# Reshaping a nanobody against a Streptomyces SH3 domain-containing protein

Let us begin with a tyrosine, one of a pair on a strand of our target, an SH3 domain-containing protein from Streptomyces. The site around it also took in several loops and an aspartate on a helix.

Here is the target: MVFGLSTLFLAVGLGAAPSAVADAEDAAVCTHPSWSNKDSGVDYVRAALEEAPIRTGPNSGCGVVGMARYTDKVYLHCYTYNSAGNTWSHVRAVSIYDGREISGWIWDSNLVDHGSTQLC

And here is the starting nanobody: QLQLVESGGGLVQAGGSMRLSCAASGSISGYPMGWHRQAPGKQRELVAAIDDGGTFYDDSVKGRFTISRDNTKNTVYLQMNSLKVEDTAVYYCARYKPYTKLVDYWGQGTQVTVSS

Here is the predicted structure of the unmutated complex.
């Protein structure tokens, strides 16, 4: 059974249920400043976590782009604050296993060196 | 132990302007600084922050508020223009640790009230 393609609106992660809501609130929370590559640093996810989510925006409610493992090199770009006052870094995580790259936002507290020191 | 003392708050009419000051008892050079606010019944939220490389503004104040610092006076400022009733809050100055970016010291707060 095929649902209309129009139900695949631009809302991220929508299901077929009528208001299976990743609602507009999640989209608004994940709005963030432009990022730029201001930081030449490299960081790592804390080994005790094994992995941490890289997200579409600087909030724990934002969609997950992928997981950075503690063995991945986390190339730093810049950081921002969210409304709660936590800092998140925009990064590029590179897998040592296959070179796969994941870019997005990671909570600085999940990183060994607490992420970027350059504001976006 | 560092102390941060906010001043400049008070009552202002919507559309008006106000400047807050945060005087530190010691050096702020090399430390990120910020302004947070807490409205009645709400959680404290970050409004603006400044470090040596740039500034951050919450979307609700961007274009209306300007953070600045004078390291020789150990003082941080928040210029607030085009004030709205929803800007009513207690405003707190903060100094952050340079690497973890966690708050190191809080000020006592200053009340800003915007009347319609």
């Amino acid at each position: 059974m095929v649902f209309g393609l129009s139900t695949l609106f631009l809302a991220v992660g929508l299901g077929a249920a009528p208001s299976a809501v990743a609602d507009a609130e999640d989209a608004a929370v994940c709005t963030h400043p432009s990022w730029s590559n201001k930081d030449s640093g490299v960081d790592y996810v804390r080994a005790a976590l094994e992995e941490a989510p890289i997200r579409t925006g600087p909030n724990s409610g934002c969609g997950v782009v992928g997981m950075a493992r503690y063995t991945d090199k986390v190339y730093l770009h810049c950081y921002t604050y969210n409304s709660a006052g936590n800092t998140w870094s925009h990064v590029r995580a590179v897998s040592i296993y296959d070179g796969r790259e994941i870019s997005g936002w990671i909570w600085d507290s999940n990183l060994v060196d607490h992420g970027s020191t350059q504001l976006c | 132990q560092l102390q941060l003392v906010e001043s400049g708050g008070g009552l202002v009419q919507a559309g008006g302007s106000m400047r807050l000051s945060c005087a530190a008892s010691g050096s702020i050079s090399g430390y990120p600084m910020g302004w947070h606010r807490q409205a009645p019944g709400k959680q404290r939220e970050l409004v603006a922050a400044i470090d040596d490389g740039g500034t951050f503004y919450d979307d609700s104040v961007k274009g209306r508020f300007t953070i600045s610092r004078d390291n020789t006076k150990n003082t941080v400022y928040l210029q607030m223009n085009s004030l709205k009733v929803e800007d009513t809050a207690v405003y707190y100055c903060a100094r952050y640790k340079p690497y973890t970016k966690l708050v190191d010291y809080w000020g006592q707060g200053t009340q800003v009230t915007v009347s319609s």

Nothing was measured at the bench; all structures and effects on binding were computed. At each step, a script made replacements in the best design so far, which I will call the baseline. Numbering runs sequentially along each chain, not by an antibody scheme.

## Phenylalanine 56 to threonine

Phe56 sat in the binder's CDR2 loop, with unknown contacts because the starting design could not be placed reliably. For this binder, threonine was predicted to hinder binding. Its placement was also uncertain, so I have no structural explanation.

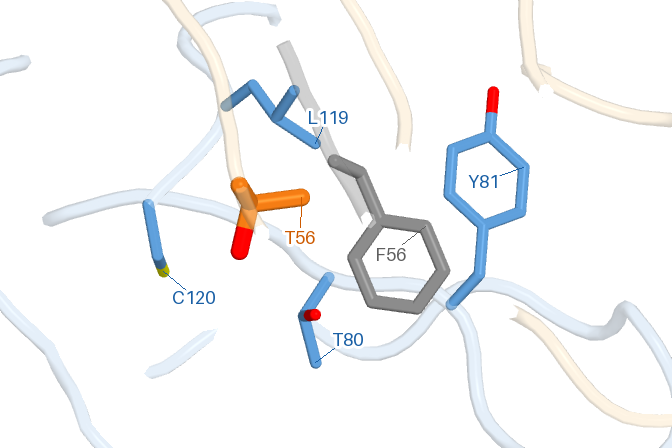
Phenylalanine 56 to threonine, with the old side chain gray, the new one orange, and target residues including Tyr81 and Leu119 blue. These views use one predicted model apiece and draw its polar contacts as dashes; the text goes by what most predictions agree on, which may be fewer bonds.

## Lysine 101 to isoleucine

The binder's Lys101, in CDR3, likewise had no assignable partners. The isoleucine variant's predicted affinity was lower than the baseline's. No dependable complex emerged to tell us why.

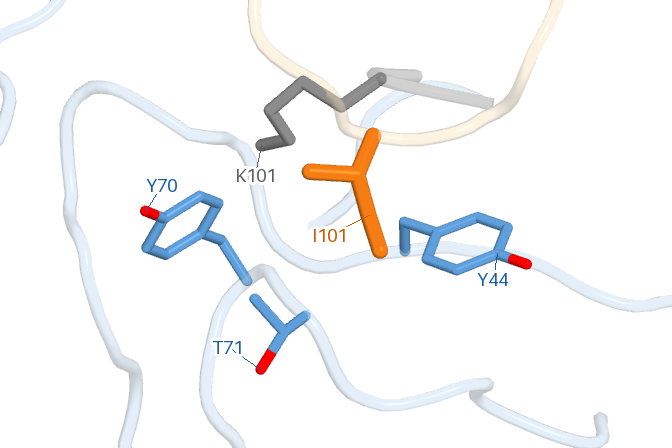
Lysine 101 to isoleucine near target Tyr44 and Tyr70, with the old binder laid onto the new pose.

## Phenylalanine 56 to isoleucine

Back at Phe56, still without known contacts, isoleucine replaced the ring. Computed binding weakened relative to the baseline. The pose remained unresolved, and the starting design stayed.

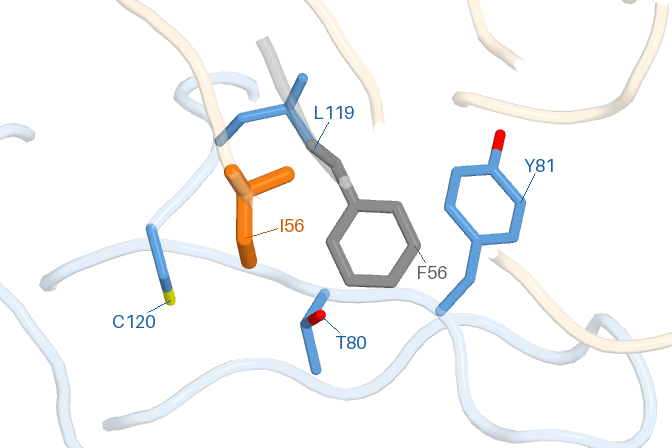
Phenylalanine 56 to isoleucine near target Tyr81 and Leu119.

## Glycine 53 to serine

Gly53 in CDR2 had no established partners either. Carrying serine there, the binder was greatly improved in predicted binding, and it became the baseline.

Now we had a credible complex. Ser53 packed against target Gln118 and hydrogen-bonded to the backbone of target Leu119, while its own backbone bonded to target Lys38. A small polar side chain may have secured this edge while making the loop less flexible.

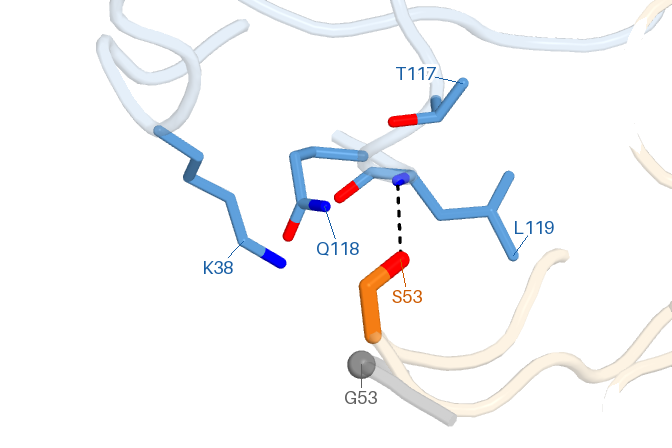
Glycine 53 to serine near target Lys38, Gln118 and Leu119.

## Phenylalanine 56 to isoleucine and lysine 101 to asparagine

In that complex, binder Phe56 rested on target Tyr81. Binder Lys101 lay against the target's Tyr79 and Thr87, formed a salt bridge with its Asp108, and hydrogen-bonded to its backbone at His114 and Ser116. Replacing both was predicted to hinder binding severely. The pose became uncertain, perhaps through loss of the ring, the charge or both.

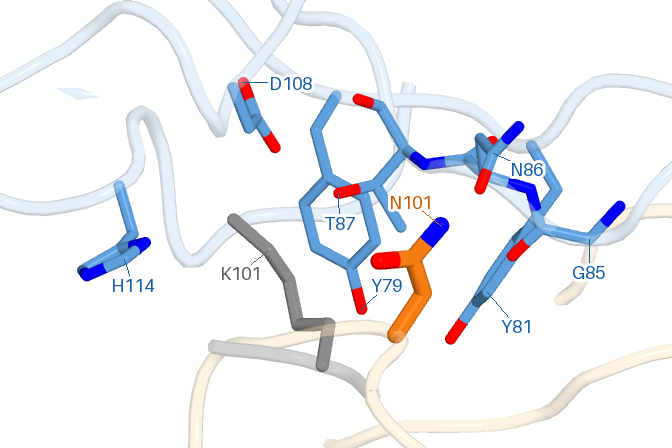
Lysine 101 to asparagine, overlaid on the earlier pose near target Tyr79 and Asp108.

## Phenylalanine 56 to tyrosine

This step added a hydroxyl to the binder ring that touched target Tyr81. Predicted affinity was similar, and the baseline stood. Tyr56 made the same contact, its hydroxyl apparently adding little.

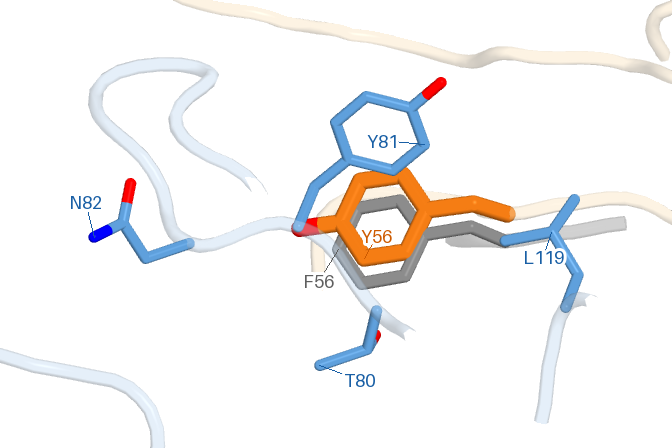
Phenylalanine 56 to tyrosine near target Tyr81 and Asn82.

## Phenylalanine 56 to threonine, with Ser53 present

Threonine again replaced binder Phe56, this time removing a ring from target Tyr81. Computed binding was much weaker than the baseline's. No reliable pose remained, suggesting that a short, branched side chain was a poor substitute.

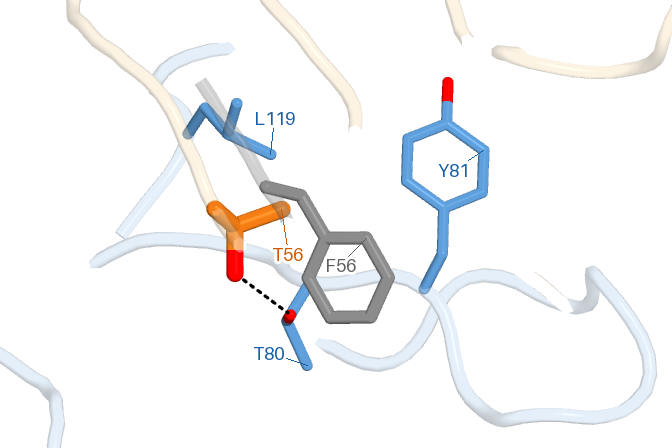
Phenylalanine 56 to threonine near target Thr80 and Tyr81.

## Phenylalanine 56 to tryptophan

Next, the ring against target Tyr81 was enlarged. Carrying tryptophan, the binder improved in predicted binding and became the baseline. Trp56 packed against the target's Tyr81 and Asn82, hydrogen-bonding to its Thr80 and Tyr81 backbone. The broader surface and added polar contacts probably both helped.

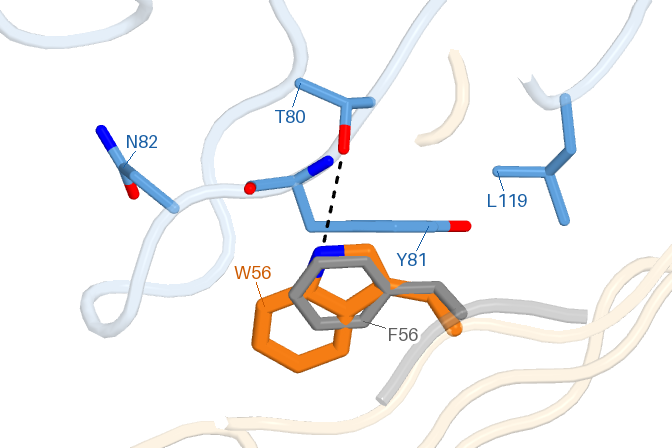
Phenylalanine 56 to tryptophan near target Thr80, Tyr81 and Asn82.

## Aspartate 51 to phenylalanine and serine 53 to phenylalanine

In CDR2, Asp51 hydrogen-bonded to target Tyr79 and touched target Leu119, while Ser53 engaged the target's Lys38, Gln118 and Leu119. The phenylalanines were predicted to hinder binding greatly. The binder could no longer be placed reliably; bulky rings may have crowded a spot suited to small polar groups.

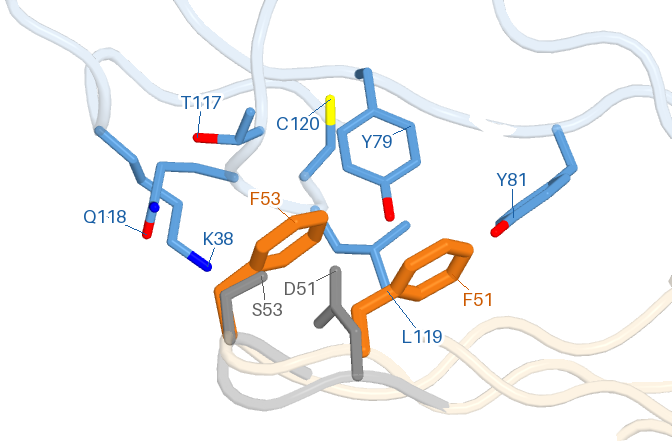
Aspartate 51 and serine 53 to phenylalanine, overlaid on the earlier pose near target Tyr79 and Leu119.

## Aspartate 51 to leucine and threonine 55 to isoleucine

Binder Asp51 bonded to target Tyr79, whereas its CDR2 neighbor Thr55 only grazed target Leu119. This variant's predicted affinity was far below the baseline's, with no settled pose. Leucine cannot make aspartate's hydrogen bond, a plausible cause, though neither replacement was tested alone.

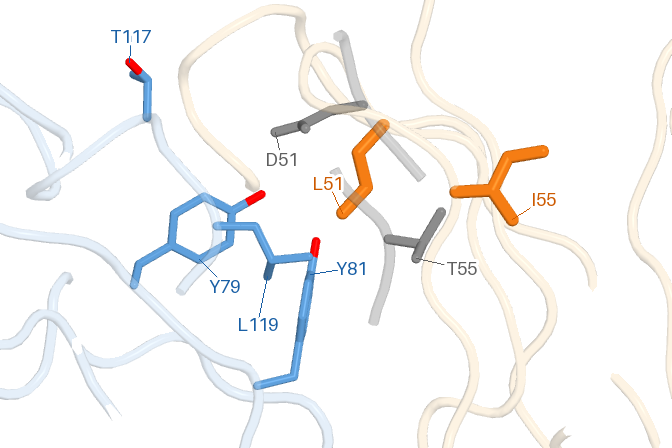
Aspartate 51 to leucine and threonine 55 to isoleucine near target Tyr79 and Leu119.

## Serine 53 to glutamine and lysine 101 to asparagine

Binder Ser53 held the target's Leu119 backbone, and binder Lys101 paired with target Asp108. With both replaced, computed binding weakened sharply and the pose became doubtful. Glutamine may have been too long, or neutral asparagine too short.

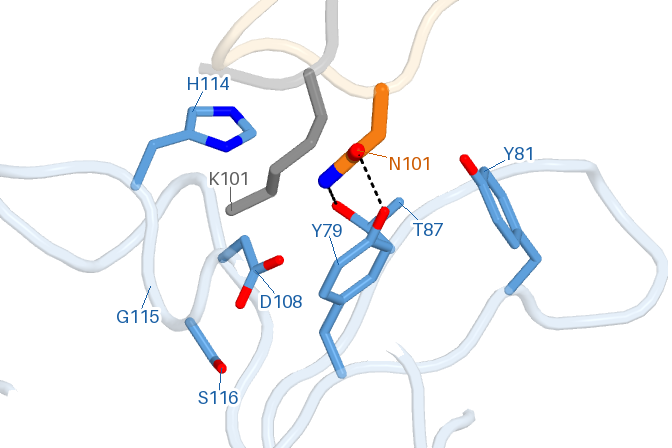
Lysine 101 to asparagine near target Asp108, His114 and Ser116.

## Proline 98 to leucine and threonine 100 to glycine

In CDR3, Pro98 brushed target Thr117 and Thr100 leaned on target His114. Carrying both replacements, the binder was heavily impaired in predicted binding. Leu98 found no lasting partner, Gly100 scarcely reached His114, and binder Trp56 lost its packing against target Asn82. Removing proline and adding glycine may have loosened the loop.

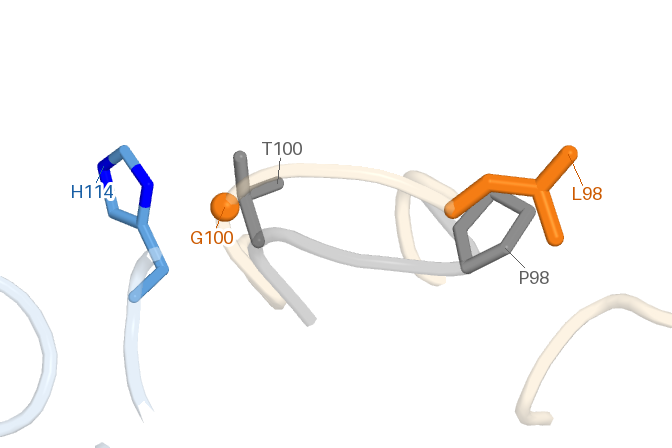
Proline 98 to leucine and threonine 100 to glycine near target His114.

## Lysine 101 to threonine

Here the binder's Lys101, which linked target Asp108 and nearby backbone, changed alone. Threonine was predicted to hinder binding severely. No trustworthy pose survived, suggesting that lysine's reach and positive charge mattered.

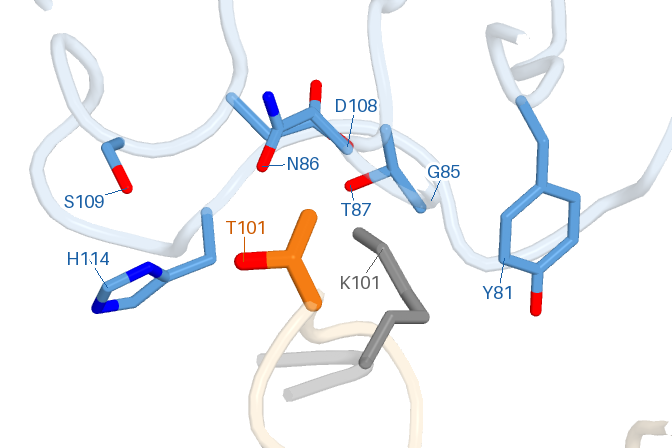
Lysine 101 to threonine, overlaid on the earlier pose near target Thr87 and Asp108.

## Tryptophan 56 to tyrosine and tyrosine 96 to glutamine

Binder Trp56 spanned target Thr80 to Asn82, while Tyr96 in CDR3 lay against target Tyr81. The variant's predicted affinity was higher, and both replacements entered the baseline.

Tyr56 kept only the packing against target Tyr81, while Gln96 both touched that residue and hydrogen-bonded to it. Since tyrosine at 56 had earlier only matched phenylalanine, I suspect the new bond helped, but no variant isolated it.

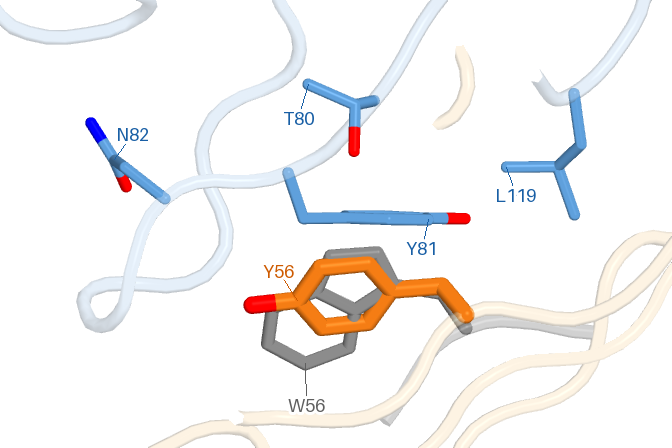
Tryptophan 56 to tyrosine near target Thr80, Tyr81 and Asn82.

## Glycine 54 to tyrosine

Gly54 in CDR2 made glancing contact with target Leu119. With tyrosine there, computed binding fell far below the baseline, and placement became unreliable. The loop may have needed glycine's small size or backbone freedom.

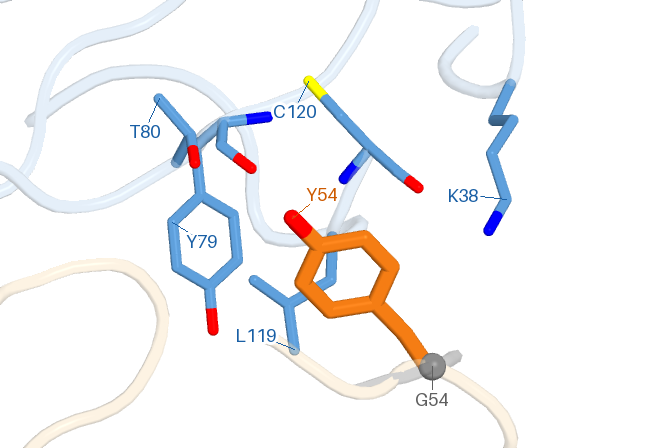
Glycine 54 to tyrosine, overlaid on the earlier pose near target Lys38 and Leu119.

## Tyrosine 56 to alanine

Binder Tyr56 rested against target Tyr81. Carrying alanine instead, the binder was impaired in predicted binding. Ala56 still touched Tyr81, but framework Leu46 lost its packing against target Gly85, so the ring may have helped seat the neighboring surface.

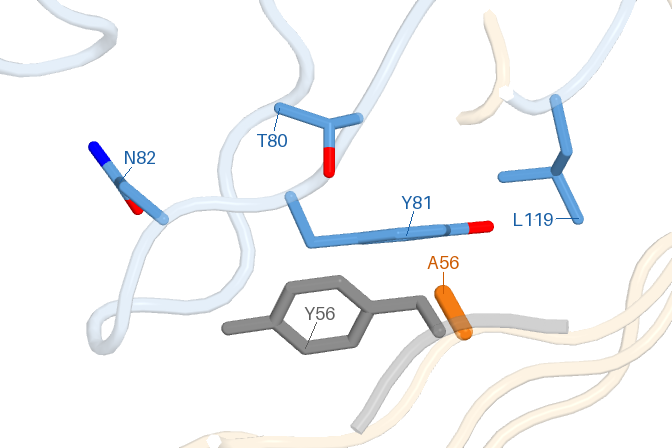
Tyrosine 56 to alanine near target Tyr81 and Asn82.

## Aspartate 51 to isoleucine and threonine 100 to histidine

Binder Asp51 bonded to target Tyr79, and binder Thr100 touched target His114. Together, the replacements were predicted to hinder binding greatly. His100 gained a hydrogen bond to His114, but Ile51 kept only its contact with target Leu119, and binder Ser53 lost its hold on the target's Gln118 and Leu119. The CDR2 losses seemingly outweighed the new bond.

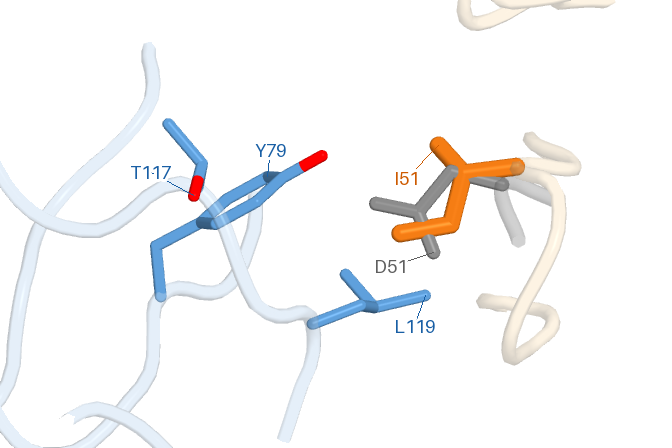
Aspartate 51 to isoleucine near target Tyr79 and Leu119.

## Threonine 55 to valine and tyrosine 99 to isoleucine

Binder Thr55 skimmed target Leu119, and Tyr99 in CDR3 skimmed the target's His114 and Thr117. This variant's predicted affinity was higher, making it the baseline. Val55 still only grazed Leu119, and Ile99 lightly met the target's Asp113 and His114. Such faint contacts did not explain the gain.

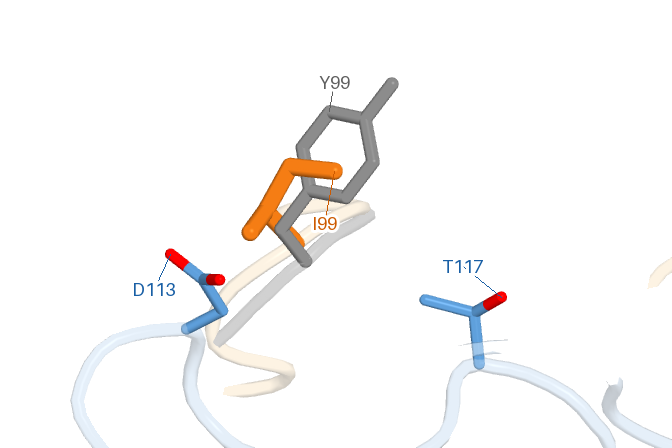
Tyrosine 99 to isoleucine near target Asp113 and Thr117.

## Aspartate 58 to leucine and lysine 101 to tyrosine

Asp58 in CDR2 just reached target Ser83, while binder Lys101 kept its network around target Asp108. With both replaced, computed binding weakened relative to the baseline.

Leu58 packed against the target's Glu25 and Ser83, and binder Ile99 gained a backbone hydrogen bond to target His114. Tyr101 still lay against the target's Tyr79 and Thr87 but lacked lysine's salt bridge and hydrogen bonds, and binder Gln96 lost its packing against target Tyr81. The new contacts apparently did not repay those losses.

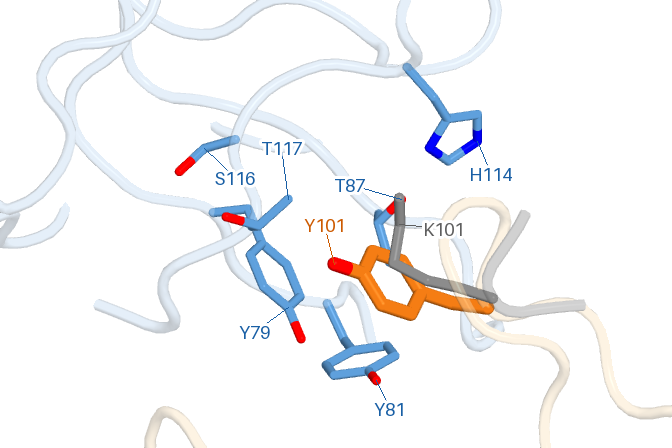
Lysine 101 to tyrosine near target Tyr79 and Thr87, with the old binder laid onto the new pose.

## What the predictions favored

The best design carried glycine 53 to serine, threonine 55 to valine, phenylalanine 56 to tyrosine, tyrosine 96 to glutamine and tyrosine 99 to isoleucine. Its predicted binding was far better than the start's, with a confidently modelled interface.

Here is its sequence: QLQLVESGGGLVQAGGSMRLSCAASGSISGYPMGWHRQAPGKQRELVAAIDDSGVYYDDSVKGRFTISRDNTKNTVYLQMNSLKVEDTAVYYCARQKPITKLVDYWGQGTQVTVSS

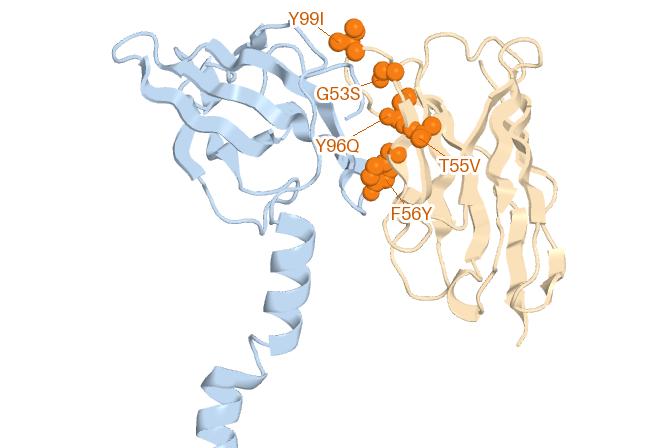
The whole final complex, with the target pale blue, the binder pale orange, and side chains that differ from the start as orange spheres.

So what did this target want? The predictions favored surrounding its Tyr81 with the binder's Leu46, Ala49, an aromatic ring at 56 and a hydrogen-bonding glutamine at 96. Leu46 also bonded to target Ser83, backbone to backbone.

In CDR2, they favored small polar side chains: aspartate at 51 for target Tyr79, and serine at 53 for the target's Leu119 backbone. In CDR3, they favored threonine at 100 against target His114, and a long, positive lysine at 101 reaching target Asp108 and nearby backbone.

On these predictions, I would avoid bulk at binder positions 53 and 54, hydrophobic residues at 51, losing the ring at 56, loosening CDR3 and replacing Lys101, remembering that several of those warnings came from paired replacements.